# An antibody Fv against a Cytophagaceae tetratricopeptide repeat protein

The site on this tetratricopeptide repeat protein from Cytophagaceae posed a problem of mixed chemistry. Its largely helical surface placed leucines, isoleucines and tyrosines among glutamates, lysine and arginine, so an antibody had to cover nonpolar patches while accommodating the charges beside them. Every structure and outcome described here was computed, and none was measured.

Target sequence: MNRREIILSEIKENPQNPFNYYLLAVEERSSGSITSSIEILYELKLNFPDYHPTYYTLAELLYQSDRNTEATSVAEEGIIKAKDLQLLKVSRELEQLILLND

Starting Fv: VH: QVQLQQSGAELARPGASVKLSCKATGYTFTNDYIQWVKQRPGQGMEWIGAIHLQMGFARYTQKFKGKATLTADKSSSTAFMQLRSLASEDSAVYYCARSGWPFNPNNKTYWGQGTTLTVSS VL: QAVVTQESALTTSPGETVTLTCRSSTGADLKGYFVNWVQEKPDHLFTGLIGGDSNRLPGVPARFSGSLIGDKAALTITGAQTEDEAIYFCALYDINTAVFGGGTKLTVL

Co-folded model of the target and the binder:
Amino acid sequence: MNRREIILSEIKENPQNPFNYYLLAVEERSSGSITSSIEILYELKLNFPDYHPTYYTLAELLYQSDRNTEATSVAEEGIIKAKDLQLLKVSRELEQLILLND
Amino acid sequence: QVQLQQSGAELARPGASVKLSCKATGYTFTNDYIQWVKQRPGQGMEWIGAIHLQMGFARYTQKFKGKATLTADKSSSTAFMQLRSLASEDSAVYYCARSGWPFNPNNKTYWGQGTTLTVSS
Amino acid sequence: QAVVTQESALTTSPGETVTLTCRSSTGADLKGYFVNWVQEKPDHLFTGLIGGDSNRLPGVPARFSGSLIGDKAALTITGAQTEDEAIYFCALYDINTAVFGGGTKLTVL
């Protein structure tokens, strides 16, 4: 069973766990399916808005795809979410991501 | 209660284009997809593609790339499918269906009543 | 471009258990797909029954269950009722696309 199939099996068994959807997005990215990865991360952001890893990875992919305005908007949303969750290190990492891609 | 209202029957000539609509009512529009399915007598159902109503992401089966174009108007909760270069094989009943994310196994789906397209030869 | 194969027709009786199957024409493993089941009743009344191979959707009667058995997906109706007479489609979803089966016409006599 390949890695993609293992991840899909975990989603089927535990559909309320955002981590498995995040792993699927990472798998699509590493296989070169960048558009699919971005769309999965947008779905993850909509369905699991408190799952903070989504924001950094989605913003990073959008910057790498020359979609800078959109990337900054996602990162700024992530900063707000991180502060609401009292995750100040995550908030700073997102701020640094914006600065590196200004 | 969620309902999908599809546009009325269409009669078209070969080579023309048609735009079919699918309006969602009775539900606050959120993270939803509209799928489109073609049904010809004796041929079962063919999945054409899907579009996210709010984000506008569209995906297509390879056969329908270049034939179908999916769009959405999130302010009216309406999805559209344009079919171009119509031919006799495009005569069918076309259904839309609303669902959440395809990889959520708990998605409730809602189906429209279908739109009959007839392409006269 | 996988073709999805279903029985064209099945007949059962009220109270009996019936199993409808769905497979890829290539015999490929279904673990890479999400298998959904949809019921069509007269006048184009479509109802989603099962999502993600085995998850019964909200409001669907408990007699409907979905599973993967070998290289097939199965929809089992335990204690069939006369109102279960319908056409049943499976659909195999991947990330990008979906493929529907031809449908099984279930008759309940």

Residues were numbered sequentially along each chain, without an antibody numbering scheme. Each candidate was built on the parent sequence, meaning the best design up to that point, and compared with it.

## The CDR-H2 edge

The candidate bearing heavy-chain arginine 59 to threonine was predicted to stick to the target less well than the parent sequence. Arg59 had formed a salt bridge with target Glu39, which the short, neutral threonine only grazed. Heavy-chain Phe103 also lost its contact with target Leu8 and its backbone hydrogen bond to target Tyr21. The missing charge pair was the likeliest cause, and arginine stayed.

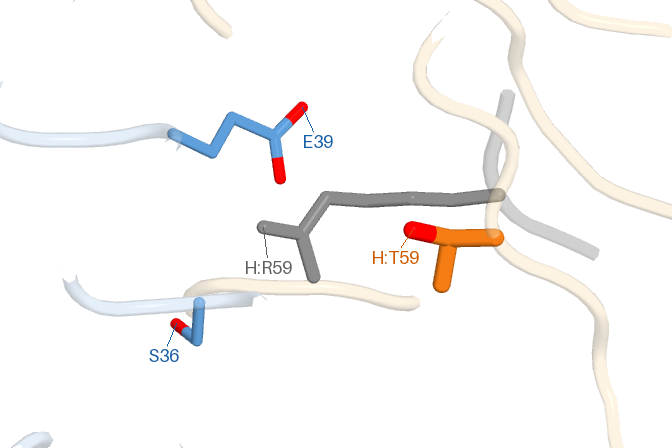
Heavy-chain arginine 59 to threonine near target Ser36 and Glu39, with the old side chain gray, the new one orange and target residues blue. Dashes in these pictures mark polar contacts in a single prediction; only those that persist from model to model count as bonds in the text.

Introducing heavy-chain phenylalanine 57 to asparagine lowered the predicted affinity. The ring had rested against target Glu39 and Tyr42, whereas asparagine scarcely reached Glu39 and left Tyr42. Heavy-chain Phe103 again lost its bond to target Tyr21, along with its contact with target Leu24. A small amide probably could not replace the ring's broad face, and phenylalanine was retained.

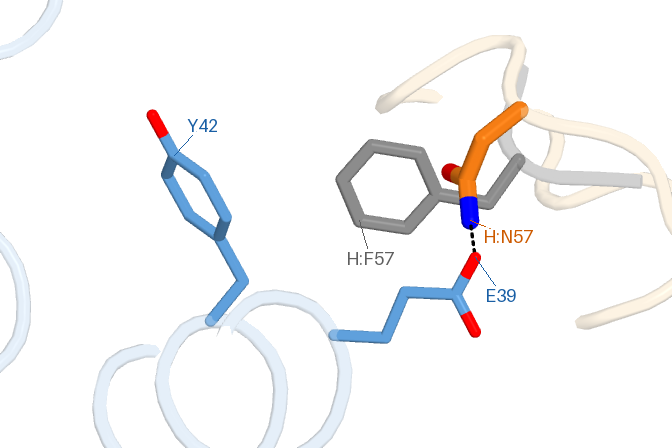
Heavy-chain phenylalanine 57 to asparagine beside target Glu39 and Tyr42.

## The CDR1 loops and CDR-H3

With heavy-chain asparagine 106 to aspartate and light-chain lysine 31 to serine adopted together, the target was expected to be held more tightly. Light-chain position 31 traded a contact with target Met1 for a backbone hydrogen bond to target Lys12. Heavy-chain Asn106 had brushed target Pro15, but aspartate found no lasting partner.

Elsewhere, heavy-chain Phe103 left target Leu8 and took over target Tyr21 and Ile40 from heavy-chain Trp101, while heavy-chain His52 settled against target Glu43. Removing a positive charge near target Lys12 may have helped, although neither substitution was tested alone. Both entered the parent sequence.

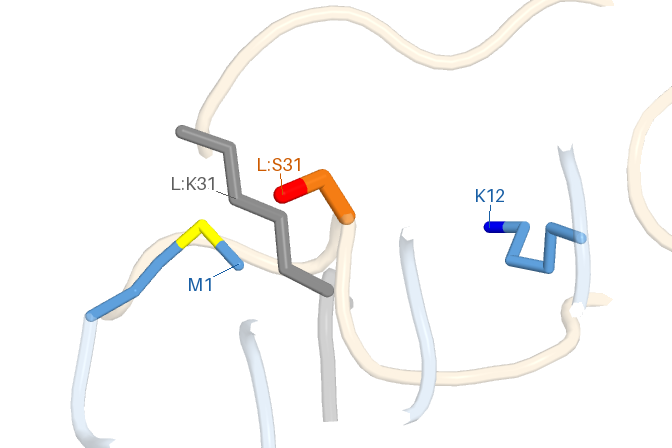
Light-chain lysine 31 to serine with target Met1 and Lys12.

Predicted binding after heavy-chain tyrosine 33 to leucine deteriorated sharply. Tyrosine had both lain against target Glu43 and hydrogen-bonded to it, and leucine has no hydroxyl to offer a carboxylate. The candidate could not be placed reliably on the target, so its new contacts were unknown. This suggested an anchoring role for the tyrosine, which was kept.

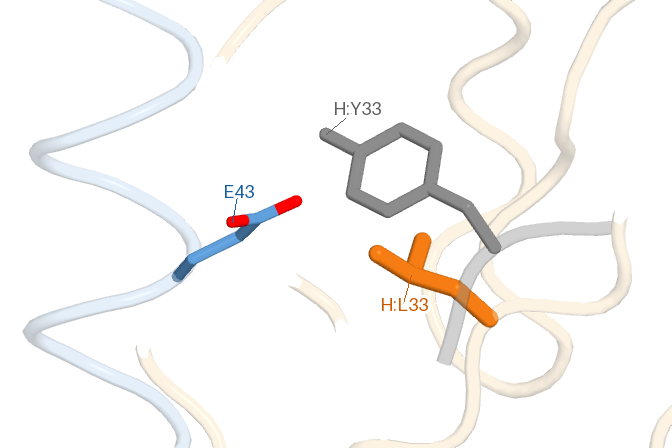
Heavy-chain tyrosine 33 to leucine near target Glu43.

In silico, light-chain leucine 30 to glutamate lowered affinity. Both residues made only marginal contact with target Lys12, so the acid gained no salt bridge. The losses lay elsewhere: heavy-chain His52 left target Glu43, heavy-chain Phe103 left target Ile40, and light-chain Asp29 left target Met1. The local contacts did not explain the result, and leucine remained.

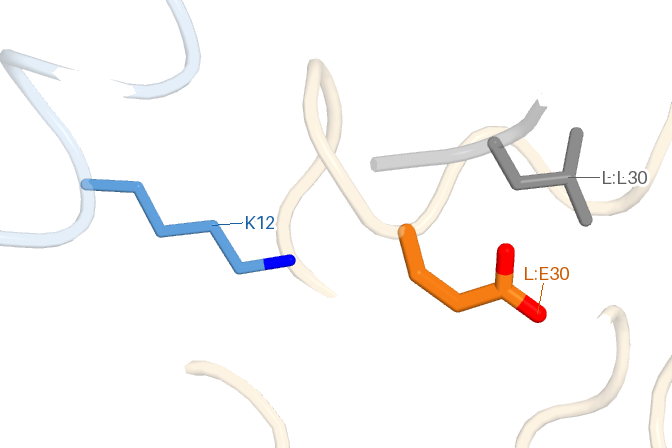
Light-chain leucine 30 to glutamate near target Lys12.

The Fv carrying heavy-chain proline 102 to isoleucine was predicted to grip the target better than the parent sequence. Proline had only skimmed target Ile11 and Tyr21, while isoleucine made a backbone hydrogen bond to Tyr21. Replacing proline frees a backbone NH and relaxes a constraint on the loop, either of which might have allowed that bond. Light-chain Asp29 lost its contact with target Met1, but the substitution was carried forward.

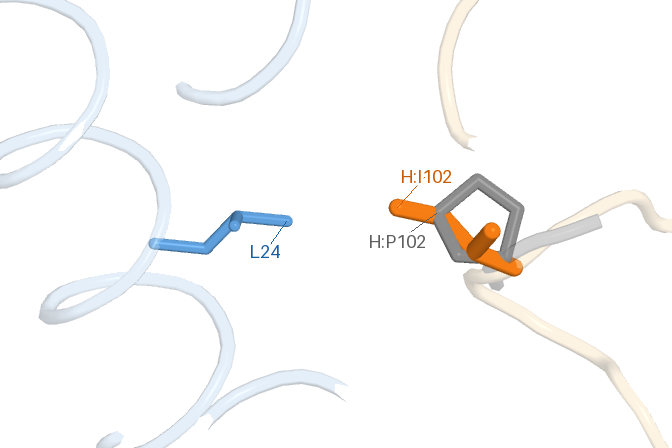
Heavy-chain proline 102 to isoleucine, shown with target Leu24.

## CDR-H2 and the CDR-H3 loop

Introducing heavy-chain phenylalanine 57 to histidine together with heavy-chain phenylalanine 103 to methionine greatly lowered the computed affinity. Histidine kept the contacts with target Glu39 and Tyr42 and added a hydrogen bond to Glu39, against which heavy-chain Arg59 now also leaned. Phe103 had spanned target Tyr21, Ile40, Glu43, Leu44 and Asn47, but methionine retained only Tyr21 and Glu43.

Heavy-chain His52, heavy-chain Pro105 and light-chain Ile95 also parted from target Glu43, Pro15 and Arg4, respectively. Poorer filling at position 103 was a plausible cause, though the substitutions could not be separated. Neither was kept.

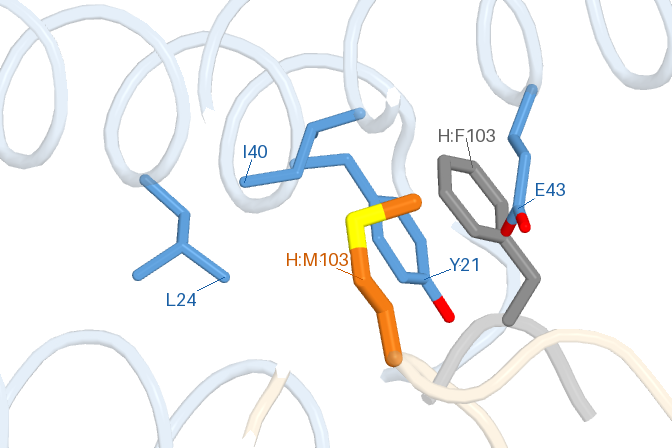
Heavy-chain phenylalanine 103 to methionine among target Tyr21, Leu24, Ile40 and Glu43, with the old binder laid onto the new pose.

Once heavy-chain glutamine 54 to glutamate and heavy-chain aspartate 106 to tyrosine were in place, a tighter hold on the target was predicted. Glu54 touched target Leu46 as glutamine had, although heavy-chain Met55 lost that contact. Where Asp106 had lacked a steady partner, tyrosine lay against target Pro15 and hydrogen-bonded to the backbone of target Lys12. Aromatic rings stack well on proline, which made tyrosine the more plausible contributor, but it was not tested alone. Both substitutions joined the parent sequence.

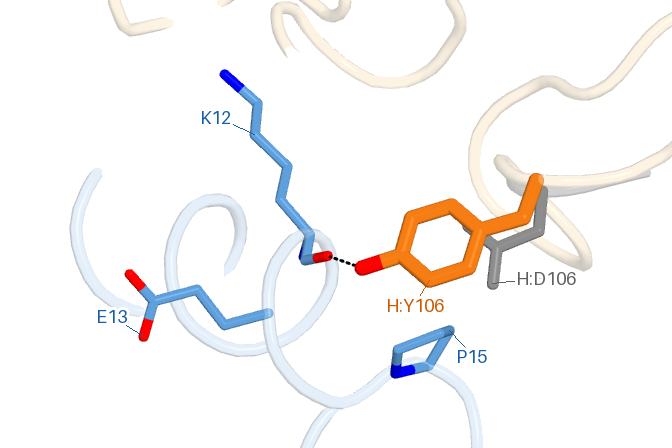
Heavy-chain aspartate 106 to tyrosine beside target Lys12, Glu13 and Pro15.

## Around target Lys12, Glu39 and Ile40

Modelled binding weakened after light-chain glycine 52 to arginine. Glycine had hardly met target Lys12, whereas arginine bonded to its backbone and pressed against both Lys12 and target Pro15. However, heavy-chain Tyr106 lost its own bond to that backbone, heavy-chain Pro105 left target Pro15, and light-chain Phe34 left target Leu8. The long side chain seemed to compete for space already in use, so glycine stayed.

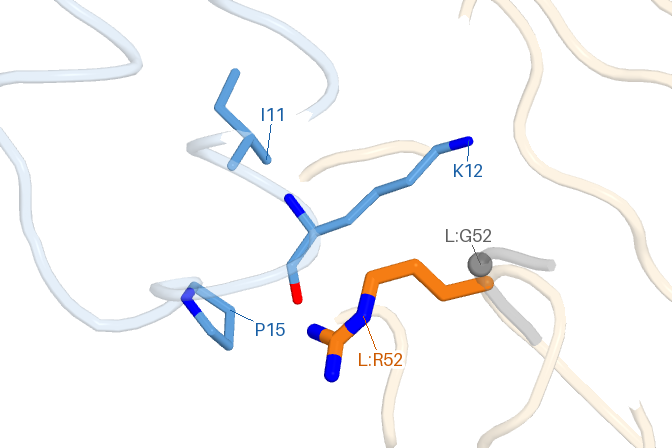
Light-chain glycine 52 to arginine with target Ile11, Lys12 and Pro15.

In silico, heavy-chain arginine 59 to leucine reduced affinity substantially. The salt bridge to target Glu39 gave way to a glancing contact, and a new bridge between light-chain Asp94 and target Arg4 did not compensate. As with threonine, the loss of a long, positive side chain appeared costly. Arginine was retained.

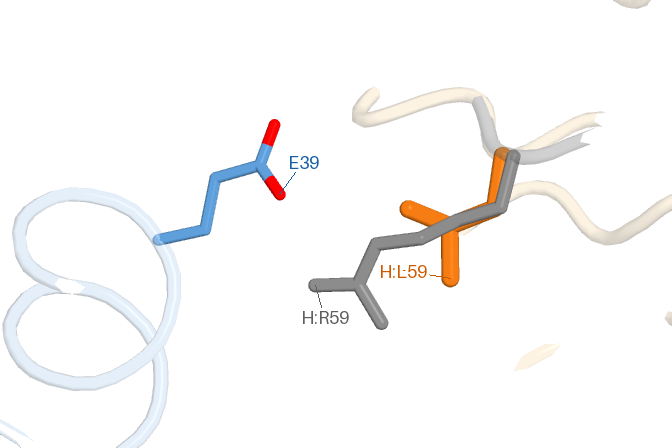
Heavy-chain arginine 59 to leucine facing target Glu39.

The candidate bearing heavy-chain phenylalanine 103 to leucine and heavy-chain proline 105 to leucine was expected to adhere less well than the parent sequence. Leu103 kept target Tyr21 and Glu43 but gave up Ile40, Leu44 and Asn47, while Leu105 lost proline's contact with target Pro15. The hydrogen bonds from heavy-chain Ile102 to target Tyr21 and from heavy-chain Tyr106 to target Lys12 disappeared too. Either substitution could have unsettled the loop, and both were dropped.

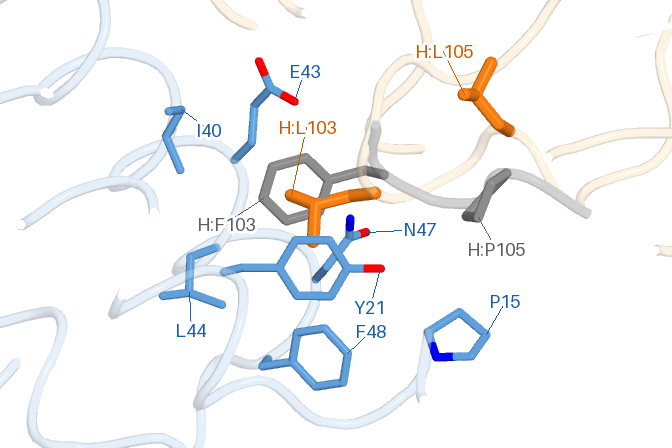
Heavy-chain phenylalanine 103 to leucine and proline 105 to leucine, with target residues including Pro15, Tyr21, Ile40 and Leu44.

Introducing light-chain glycine 52 to leucine decreased the predicted affinity. Leucine made fuller contact with target Lys12 than glycine had, but heavy-chain Tyr106 again lost its bond to that residue's backbone. Since a charged and a nonpolar side chain had the same effect, bulk was the likely problem. Glycine remained.

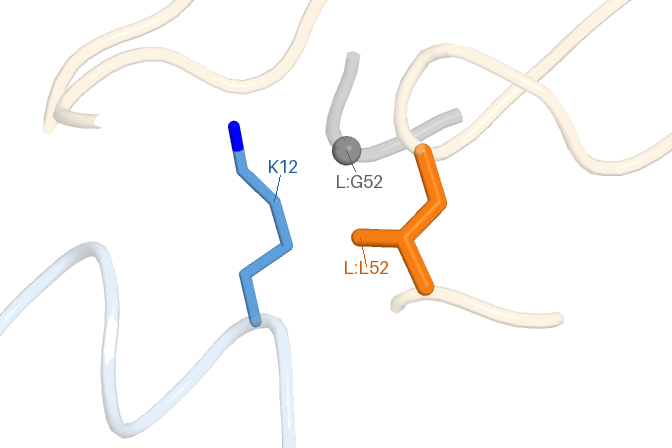
Light-chain glycine 52 to leucine next to target Lys12.

With heavy-chain phenylalanine 103 to methionine and light-chain glycine 32 to asparagine, the target was predicted to be held more weakly. This time methionine reached target Tyr21, Glu43, Leu44 and Asn47 and made a backbone hydrogen bond to Tyr21, but it still missed target Ile40. Asn32 touched and hydrogen-bonded to target Glu5, where glycine had only brushed Glu5 and Leu8. Losing Ile40 may have outweighed the polar gains, though either substitution could have been responsible. The parent sequence was unchanged.

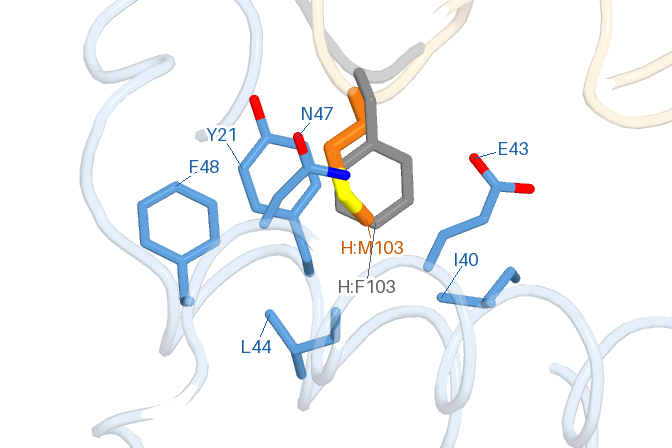
Heavy-chain phenylalanine 103 to methionine among target Tyr21, Ile40, Glu43, Leu44, Asn47 and Phe48.

## The patches at target Leu8 and Leu46

Computed binding after light-chain phenylalanine 34 to histidine fell steeply. Phenylalanine had covered target Leu8, Ile11 and Lys12, while histidine kept only Lys12. The smaller, more polar ring presumably suited the aliphatic patch poorly, and renewed contact between heavy-chain Met55 and target Leu46 did not offset the loss. Phenylalanine was kept.

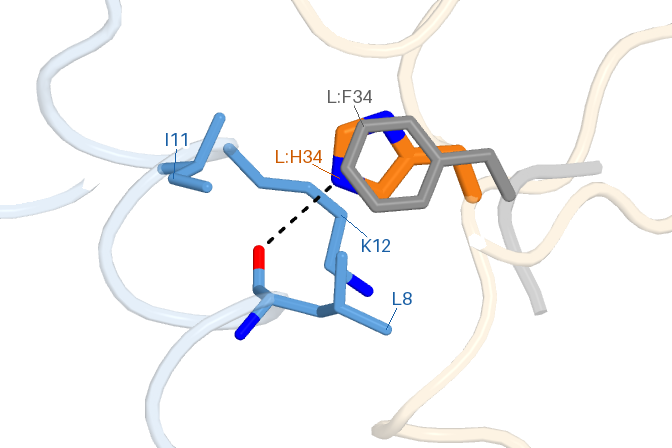
Light-chain phenylalanine 34 to histidine against target Leu8, Ile11 and Lys12.

In silico, heavy-chain methionine 55 to leucine raised affinity. Methionine had been touching only target Tyr42, whereas leucine also met target Glu43 and Leu46. Its branched, less flexible side chain probably fitted this stretch of helix more snugly, and the substitution was adopted.

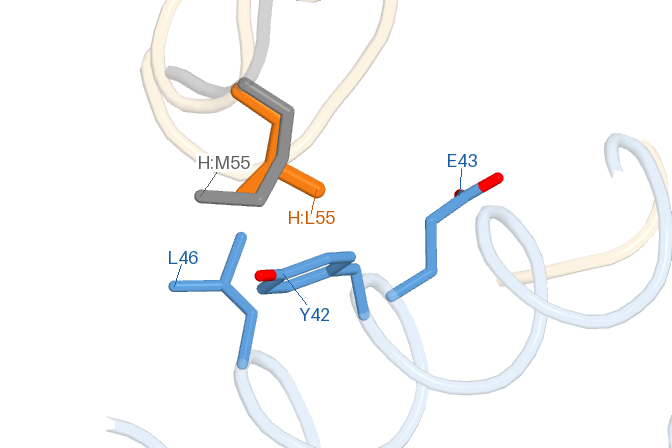
Heavy-chain methionine 55 to leucine against target Tyr42, Glu43 and Leu46.

## The assembled interface

That candidate was the best overall, with a confidently modelled interface and predicted binding far stronger than that of the starting Fv. It carried Glu54, Leu55, Ile102 and Tyr106 in the heavy chain and Ser31 in the light chain.

Final Fv: VH: QVQLQQSGAELARPGASVKLSCKATGYTFTNDYIQWVKQRPGQGMEWIGAIHLELGFARYTQKFKGKATLTADKSSSTAFMQLRSLASEDSAVYYCARSGWIFNPYNKTYWGQGTTLTVSS VL: QAVVTQESALTTSPGETVTLTCRSSTGADLSGYFVNWVQEKPDHLFTGLIGGDSNRLPGVPARFSGSLIGDKAALTITGAQTEDEAIYFCALYDINTAVFGGGTKLTVL

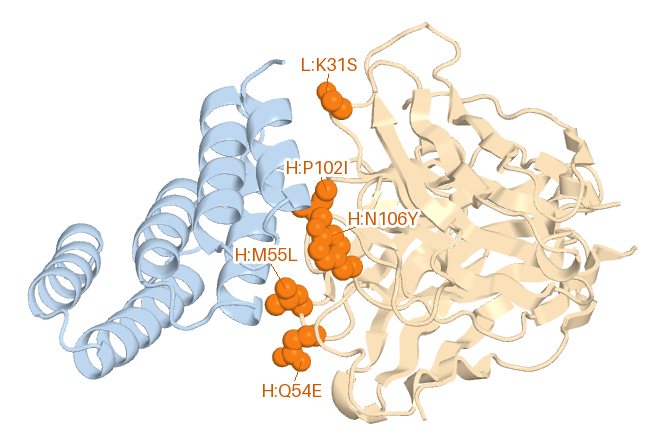
The whole final complex, with the target pale blue, the binder pale orange and side chains that differ from the start as orange spheres.

## What the target wants from a binder

At target Glu39 and Glu43, the predictions favored long-reaching polar partners: heavy-chain Arg59, which finally formed salt bridges with both, and heavy-chain Tyr33, which hydrogen-bonded to Glu43. Nonpolar surfaces favored close coverage, with light-chain Phe34 over target Leu8 and Ile11, and heavy-chain Phe57 and Leu55 along target Tyr42 and Leu46. Heavy-chain Ile102 suited target Tyr21. Heavy-chain Phe103 appeared to suit the patch around target Ile40, although it was never varied alone.

Near target Lys12 and Pro15, the favored arrangement combined heavy-chain Pro105 and Tyr106 with light-chain Ser31, and left light-chain position 52 as glycine. The predictions argued against crowding that position, putting glutamate at light-chain position 30, removing the partners of the target's glutamates, or exchanging the phenylalanines for smaller or more polar residues. A new hydrogen bond was seldom enough when it came with the loss of established packing.